Side-chain replacements in a minibinder against a ParB domain protein

The target was a ParB N-terminal domain-containing protein from the DPANN group.

Target sequence: MKKKLLRPNQIITLRDYPVYNEQILKIYFRVFQRNQGRILPPCPVIHKSIGIPKLKGKDSKTKRYNRLLTKYLEENPHAEYFLLDGGHKTAAATLSHKLIPVLLIERNQDFNEAKQLISNGELFGWYIIEKTVKAALKELAKHHFGTEEFLTVKDKVKKMIKNKDVPRYMISAFKRR

Starting binder sequence: LSDGEIDLNDPNRLTEAIVQASIEEHEAILAAAEDDGDEAAAQSTRDILEVLRFVKRKVRELGQ

Modelled complex:
């Protein structure tokens, strides 16, 4: 699997408001603030050229979701990668003004390699891990379905700051840049 | 510094001892949650400990 450093505005987050465990966010924030983010497992992403998380179905709600997704991608050409896991890590990196270490999922066999690395303790289990890229994209869409909001990691972190969903000292550190 | 290089001379860097102190704190929190039968708190603390133990291992490996 290829590794890359990405900007927060390049990564689309379709599942979970990225912070559900404030203490895990605090741990990752401390790591990134000390320029040690590369010790962390990189976040799995799928580039939009490999596939996009469309749903199959002819009902009006499914067609509407697929139209909103297509419109979002057309209006936001900088948003090129779909996030499979790493909501806390991506938020912490963004709050620290750091690039995000990612693993590029490009082929079905990349999931087999990931499962082996998880079993030997070199990766954490992913929020979305499947047998195929197609199945992973379908699972992303299923978890996002019924939501009309499409956000990059950058946009989601700005929303978290606006809503005060992160500790004040992280907001203060972010703004000092 | 080279881009992305960890500065081992930085006195504020995350160290094994700092991470170990947090592990010990969360082990006590886990024990209390288990004694109370609070499975939601216990599982959240296990998730935190998984992250901390991974970070400790990686920080230790860099110090070698």
């Amino acid at each position: 699997m290829k590794k890359k450093l990405l900007r927060p505005n390049q990564i689309i987050t379709l599942r979970d408001y990225p912070v559900y465990n404030e203490q895990i966010l605090k741990i990752y924030f401390r790591v990134f603030q000390r320029n040690q983010g590369r010790i962390l497992p990189p976040c799995p992403v799928i580039h939009k050229s490999i596939g996009i998380p469309k749903l199959k179905g002819k009902d009006s709600k499914t067609k509407r979701y697929n139209r909103l997704l297509t419109k979002y991608l057309e209006e936001n050409p900088h948003a090129e990668y779909f996030l499979l896991d790493g909501g806390h890590k991506t938020a912490a990196a963004t709050l620290s003004h750091k690039l995000i270490p990612v693993l590029l999922i490009e082929r079905n066999q990349d999931f087999n390699e990931a499962k082996q690395l998880i079993s030997n303790g070199e990766l954490f289990g992913w929020y979305i891990i499947e047998k195929t890229v197609k199945a992973a994209l379908k699972e992303l869409a299923k978890h996002h379905f019924g939501t009309e909001e499409f956000l990059t990691v950058k946009d989601k972190v700005k929303k978290m700051i606006k809503n005060k969903d992160v500790p004040r000292y992280m907001i203060s550190a972010f703004k000092r840049r | 510094l080279s881009d992305g290089e960890i500065d081992l001379n930085d006195p504020n860097r995350l160290t094994e001892a700092i991470v170990q102190a947090s592990i010990e704190e969360h082990e006590a929190i886990l024990a209390a949650a288990e004694d109370d039968g609070d499975e939601a708190a216990a599982q959240s603390t296990r998730d935190i400990l998984e992250v901390l133990r991974f970070v400790k291992r990686k920080v230790r490996e860099l110090g070698q």

All structures, and all verdicts on whether a replacement helped, hurt or preserved binding, came from computation rather than measurement.

The first trial put isoleucine in place of the binder's Asp3 and tyrosine in place of Leu14, both loop residues. The variant ranked level with the parent sequence, which stayed unchanged. Leu14 had rested against target Arg30 and hydrogen-bonded through its backbone to Gln36. Tyrosine lost that bond but extended its packing to Ile27 and Val31, perhaps an even trade. Position 3 had only grazed the target.

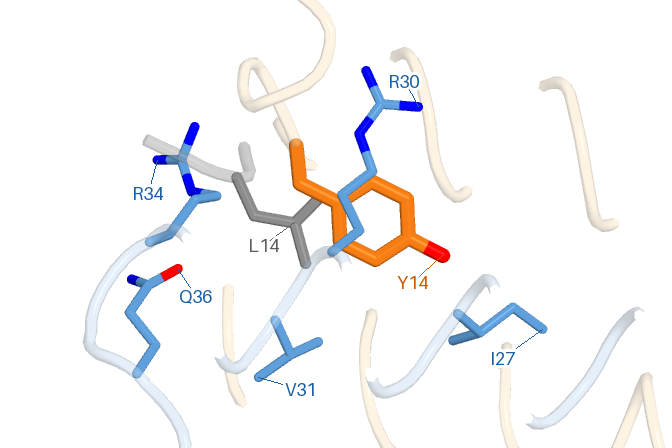
Tyrosine (new, orange) in place of Leu14 (old, gray), with target Ile27, Arg30, Val31, Arg34 and Gln36 in blue. Each close-up shows one of several predicted models, with close polar atoms joined by dashes; only those that persist from model to model count as bonds in the text.

Next came glutamate in place of loop residue Gly4 and threonine in place of Val55 in helix 2. Predicted affinity was much lower, and the complex could not be modelled reliably. Val55 had lightly touched target Ile27, Val31, Ile39 and Leu40, greasy surroundings that may suit a hydroxyl poorly, although losing glycine's flexibility could also have mattered.

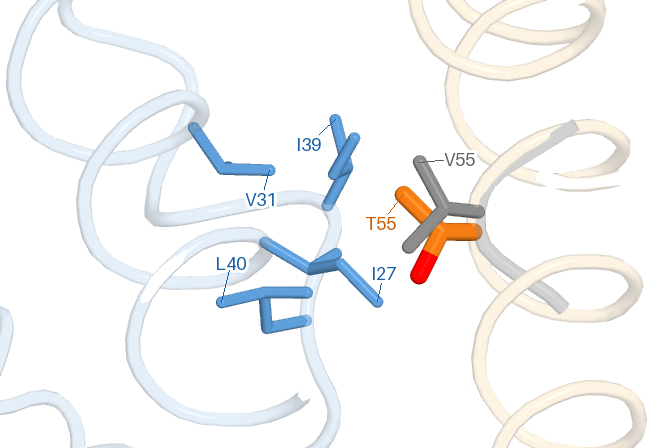
Threonine in place of Val55, overlaid on the parent pose, near target Ile27, Val31, Ile39 and Leu40.

With serine in place of Lys58 and isoleucine in place of Leu62, the binder ranked worse and its position was uncertain. Both original helix 2 residues had leaned on target Ile39, and Lys58 had formed a salt bridge with Glu122. Short, uncharged serine probably could do neither job.

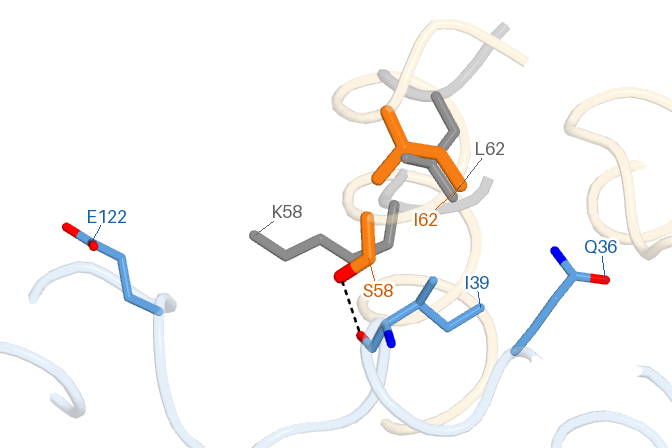
Serine in place of Lys58 and isoleucine in place of Leu62, near target Ile39 and Glu122.

Methionine in place of Ile48, with tryptophan in place of Phe54, was predicted to be highly damaging. In helix 2, Ile48 had contacted target Asn21, Gln23 and Ile24, while Phe54 had nestled against Pro41, Glu122 and Phe124. The larger ring may have fitted poorly, but no dependable pose emerged to show this.

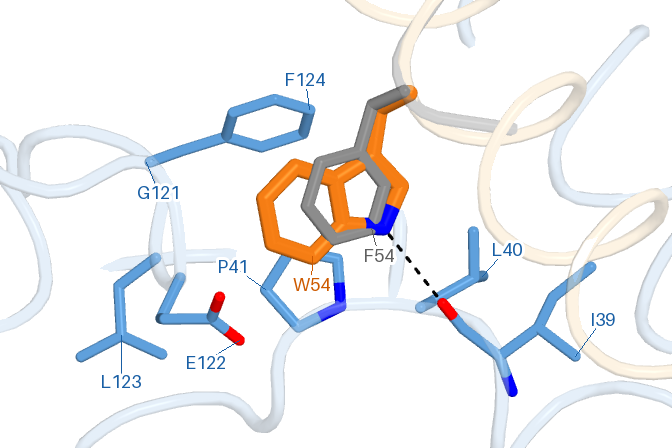
Tryptophan in place of Phe54, near target Pro41, Glu122 and Phe124.

The fifth trial, leucine in place of Val51 and glutamine in place of Leu52, was inferior by the score and left the binding geometry unresolved. Val51 had sat among target Ile24, Ile27, Tyr28 and Phe124, with Leu52 also against Ileu27's side of that patch. Either extra bulk or a polar amide could have disturbed this hydrophobic packing.

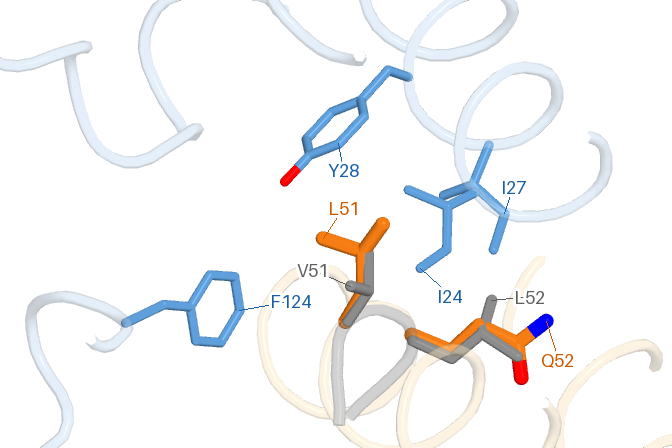
Leucine in place of Val51 and glutamine in place of Leu52, near target Ile24, Ile27, Tyr28 and Phe124.

Alanine in place of Leu14 and lysine in place of Arg57 together lowered predicted affinity. Alanine gave up leucine's contacts and merely brushed target Arg34. In helix 2, lysine kept arginine's hydrogen bond to the target's Gly121 backbone but lost the salt bridge to Glu122. Preserving charge had not preserved the interaction, possibly because arginine's broad tip bridges partners more easily.

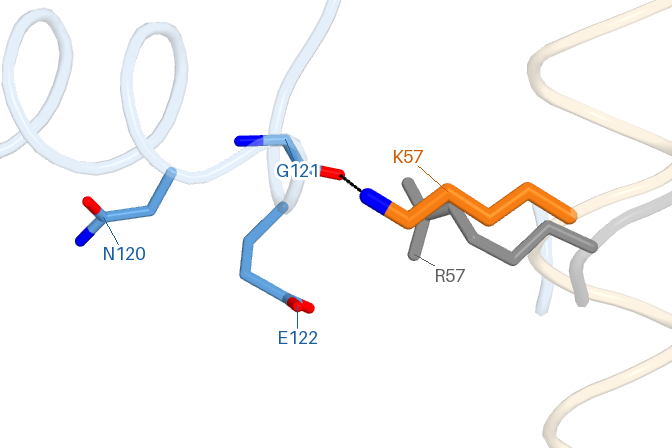
Lysine in place of Arg57, near target Gly121 and Glu122.

The seventh trial placed leucine at loop residue Asn12 and histidine at Phe54, and it ranked worse. The backbone hydrogen bond from position 12 to target Arg34 disappeared. Histidine still touched target Pro41 and Phe124 and bonded to the Ile39 backbone, but no longer packed against Glu122. The new bond apparently did not offset the losses.

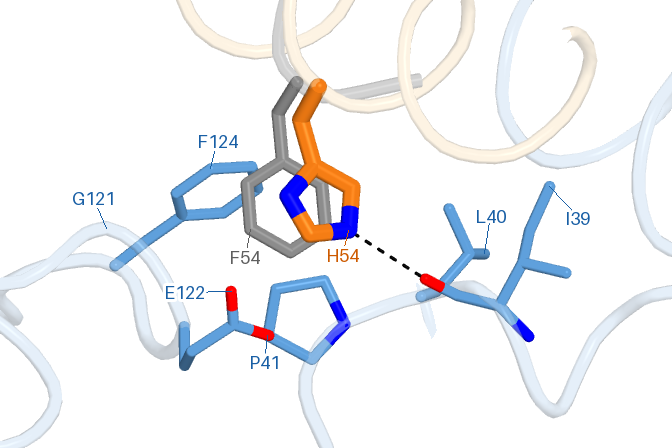
Histidine in place of Phe54, near target Ile39, Pro41, Glu122 and Phe124.

Tyrosine in place of Asn12, alongside arginine in place of Asp47, was predicted to be strongly deleterious. Asn12 had bonded to target Arg34, whereas Asp47, in helix 2, had only skimmed Ile24. The variant's placement was too uncertain for contacts to explain the drop, and the original binder remained the parent sequence.

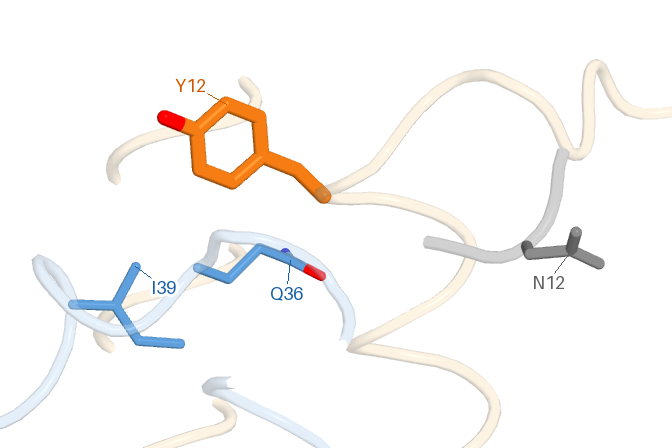
Tyrosine in place of Asn12, overlaid on the parent pose, near target Gln36 and Ile39.

In the ninth trial, aspartate in place of Ser22 and threonine in place of Ile48 raised predicted affinity. Ser22, in helix 1, had lacked a consistent partner, but aspartate formed a salt bridge with target Arg30. Threonine kept only the packing against target Gln23, while the binder's Ser44 gained a backbone hydrogen bond to Asn21. The new polar interactions plausibly outweighed the lost packing, and both replacements entered the parent sequence.

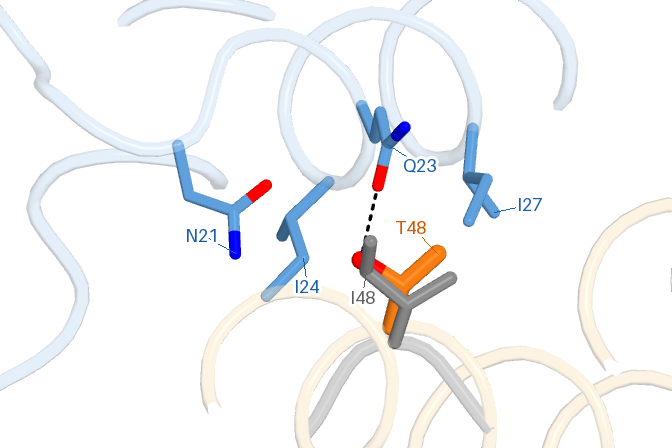
Threonine in place of Ile48, near target Asn21, Gln23 and Ile24.

Glutamate in place of both Ile18 and Asp47 ranked far better. Ile18, in helix 1, had hardly reached target Arg30, whereas Glu18 formed salt bridges with Arg30 and Arg34. Glu47, a methylene longer than aspartate, hydrogen-bonded to target Tyr20. Charge matching and extra reach may each have contributed, and the pair was carried into the parent sequence.

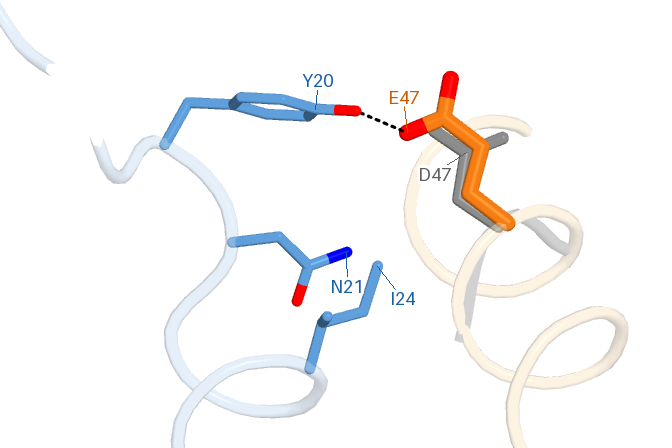
Glutamate in place of Asp47, near target Tyr20, Asn21 and Ile24.

Asparagine in place of Asp22, combined with aspartate in place of Phe54, was inferior to this updated parent. The salt bridge from position 22 to target Arg30 became a hydrogen bond, and Asp54 packed only against Phe124. The binder also lost its Glu18 bridge to Arg30, its Lys58 bridge to Glu122 and its Leu62 contact with Ile39, suggesting widespread loosening.

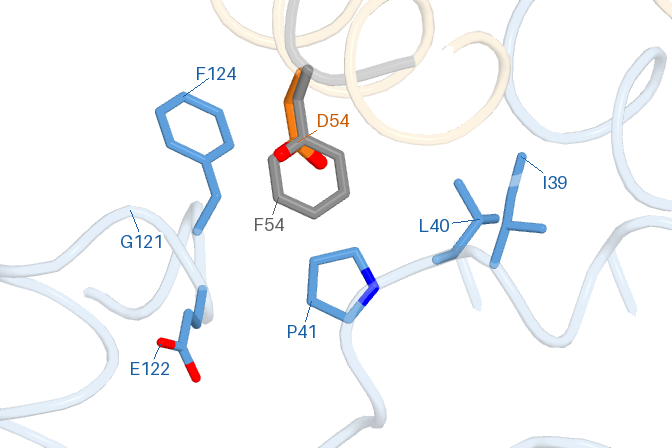
Aspartate in place of Phe54, near target Pro41, Glu122 and Phe124.

The twelfth trial introduced alanine in place of Leu14 and asparagine in place of Glu18, and predicted affinity fell sharply. Leu14, which by then packed against target Arg34, again lost its backbone bond to Gln36 on becoming alanine. Neutral Asn18 found no lasting partner. Together they probably released much of the hold on the target's Arg30 and Arg34.

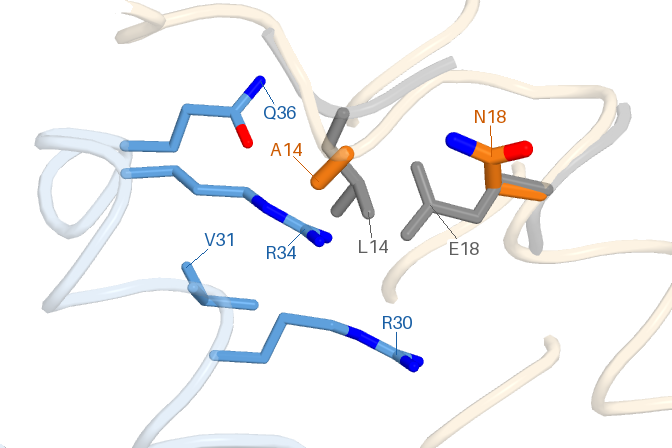
Alanine in place of Leu14 and asparagine in place of Glu18, near target Arg30, Arg34 and Gln36.

Arginine in place of loop residue Glu5 and glutamine in place of Ser44 in helix 2 were predicted to be neutral, so the parent sequence was kept. Arg5 brought positive charge near target Arg38, and Gln44 retained only the backbone hydrogen bond to Asn21. New packing of the binder's Leu1 against target Arg7, His97 and Leu99 may have compensated.

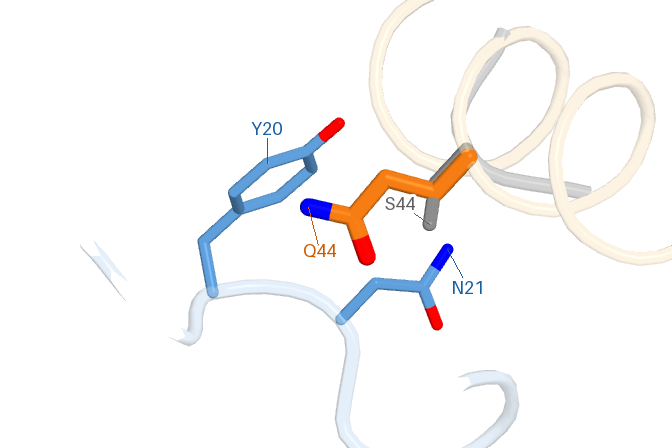
Glutamine in place of Ser44, near target Tyr20 and Asn21.

Serine in place of Glu18, with valine in place of Phe54, ranked worse. Serine lost the salt bridges, although the binder's Asp10 picked up target Arg34. Valine maintained contact with target Pro41 and Phe124 but not Glu122, suggesting that a small hydrophobe only partly stood in for the ring.

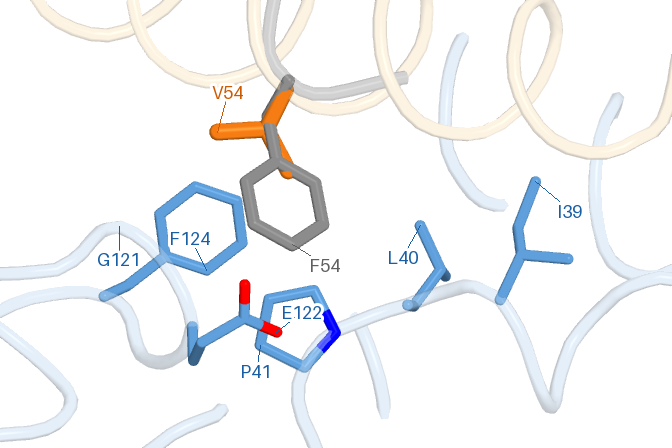
Valine in place of Phe54, near target Pro41, Glu122 and Phe124.

The fifteenth trial, arginine in place of Glu47 and phenylalanine in place of Val51, was far inferior by the score. Arginine abandoned target Tyr20 for Phe124 and the Gly125 backbone. Phenylalanine reached target Leu40 but left Ile24, and the binder's Ser44 lost its backbone bond to Asn21. The larger side chains may have nudged helix 2 out of position.

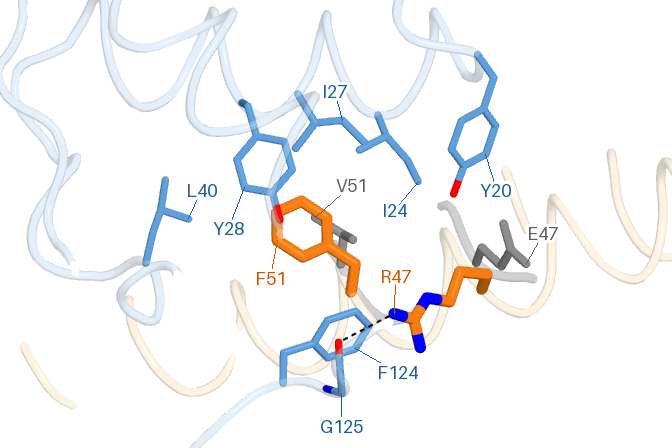
Arginine in place of Glu47 and phenylalanine in place of Val51, near target Tyr20, Ile24, Leu40 and Phe124.

The best design came from the tenth trial. It carried Glu18, Asp22, Glu47 and Thr48, and ranked far better than the start.

Final binder sequence: LSDGEIDLNDPNRLTEAEVQADIEEHEAILAAAEDDGDEAAAQSTRETLEVLRFVKRKVRELGQ

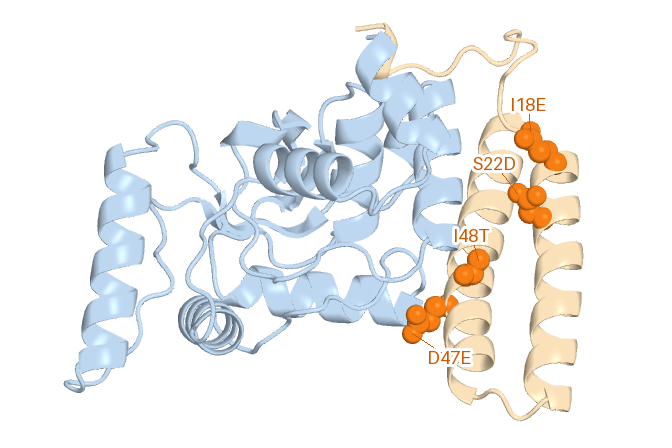
The final complex, with the target pale blue, the binder pale orange and replaced side chains as orange spheres.

Because every trial paired its replacements, lessons about single positions remained inferences. The predictions favored acidic binder residues at 18 and 22, facing target Arg30 and Arg34, with a sizeable side chain at 14. They favored Ser44, Glu47 and Thr48 as hydrogen-bond partners for target Tyr20 and Asn21. Along the rest of helix 2, they favored compact Val51 and nonpolar Leu52 and Val55 at the patch around target Ile27, Phe54 against Pro41 and Phe124, Arg57 and Lys58 beside Glu122, and Leu62 against Ile39. Changes to avoid, on the same predictions, were removing the charge at 18 or 22, alanine at 14, large hydrophobes at 12, arginine at 47, extra bulk at 51, polar residues at 52 or 55, and replacing Phe54, Arg57 or Lys58.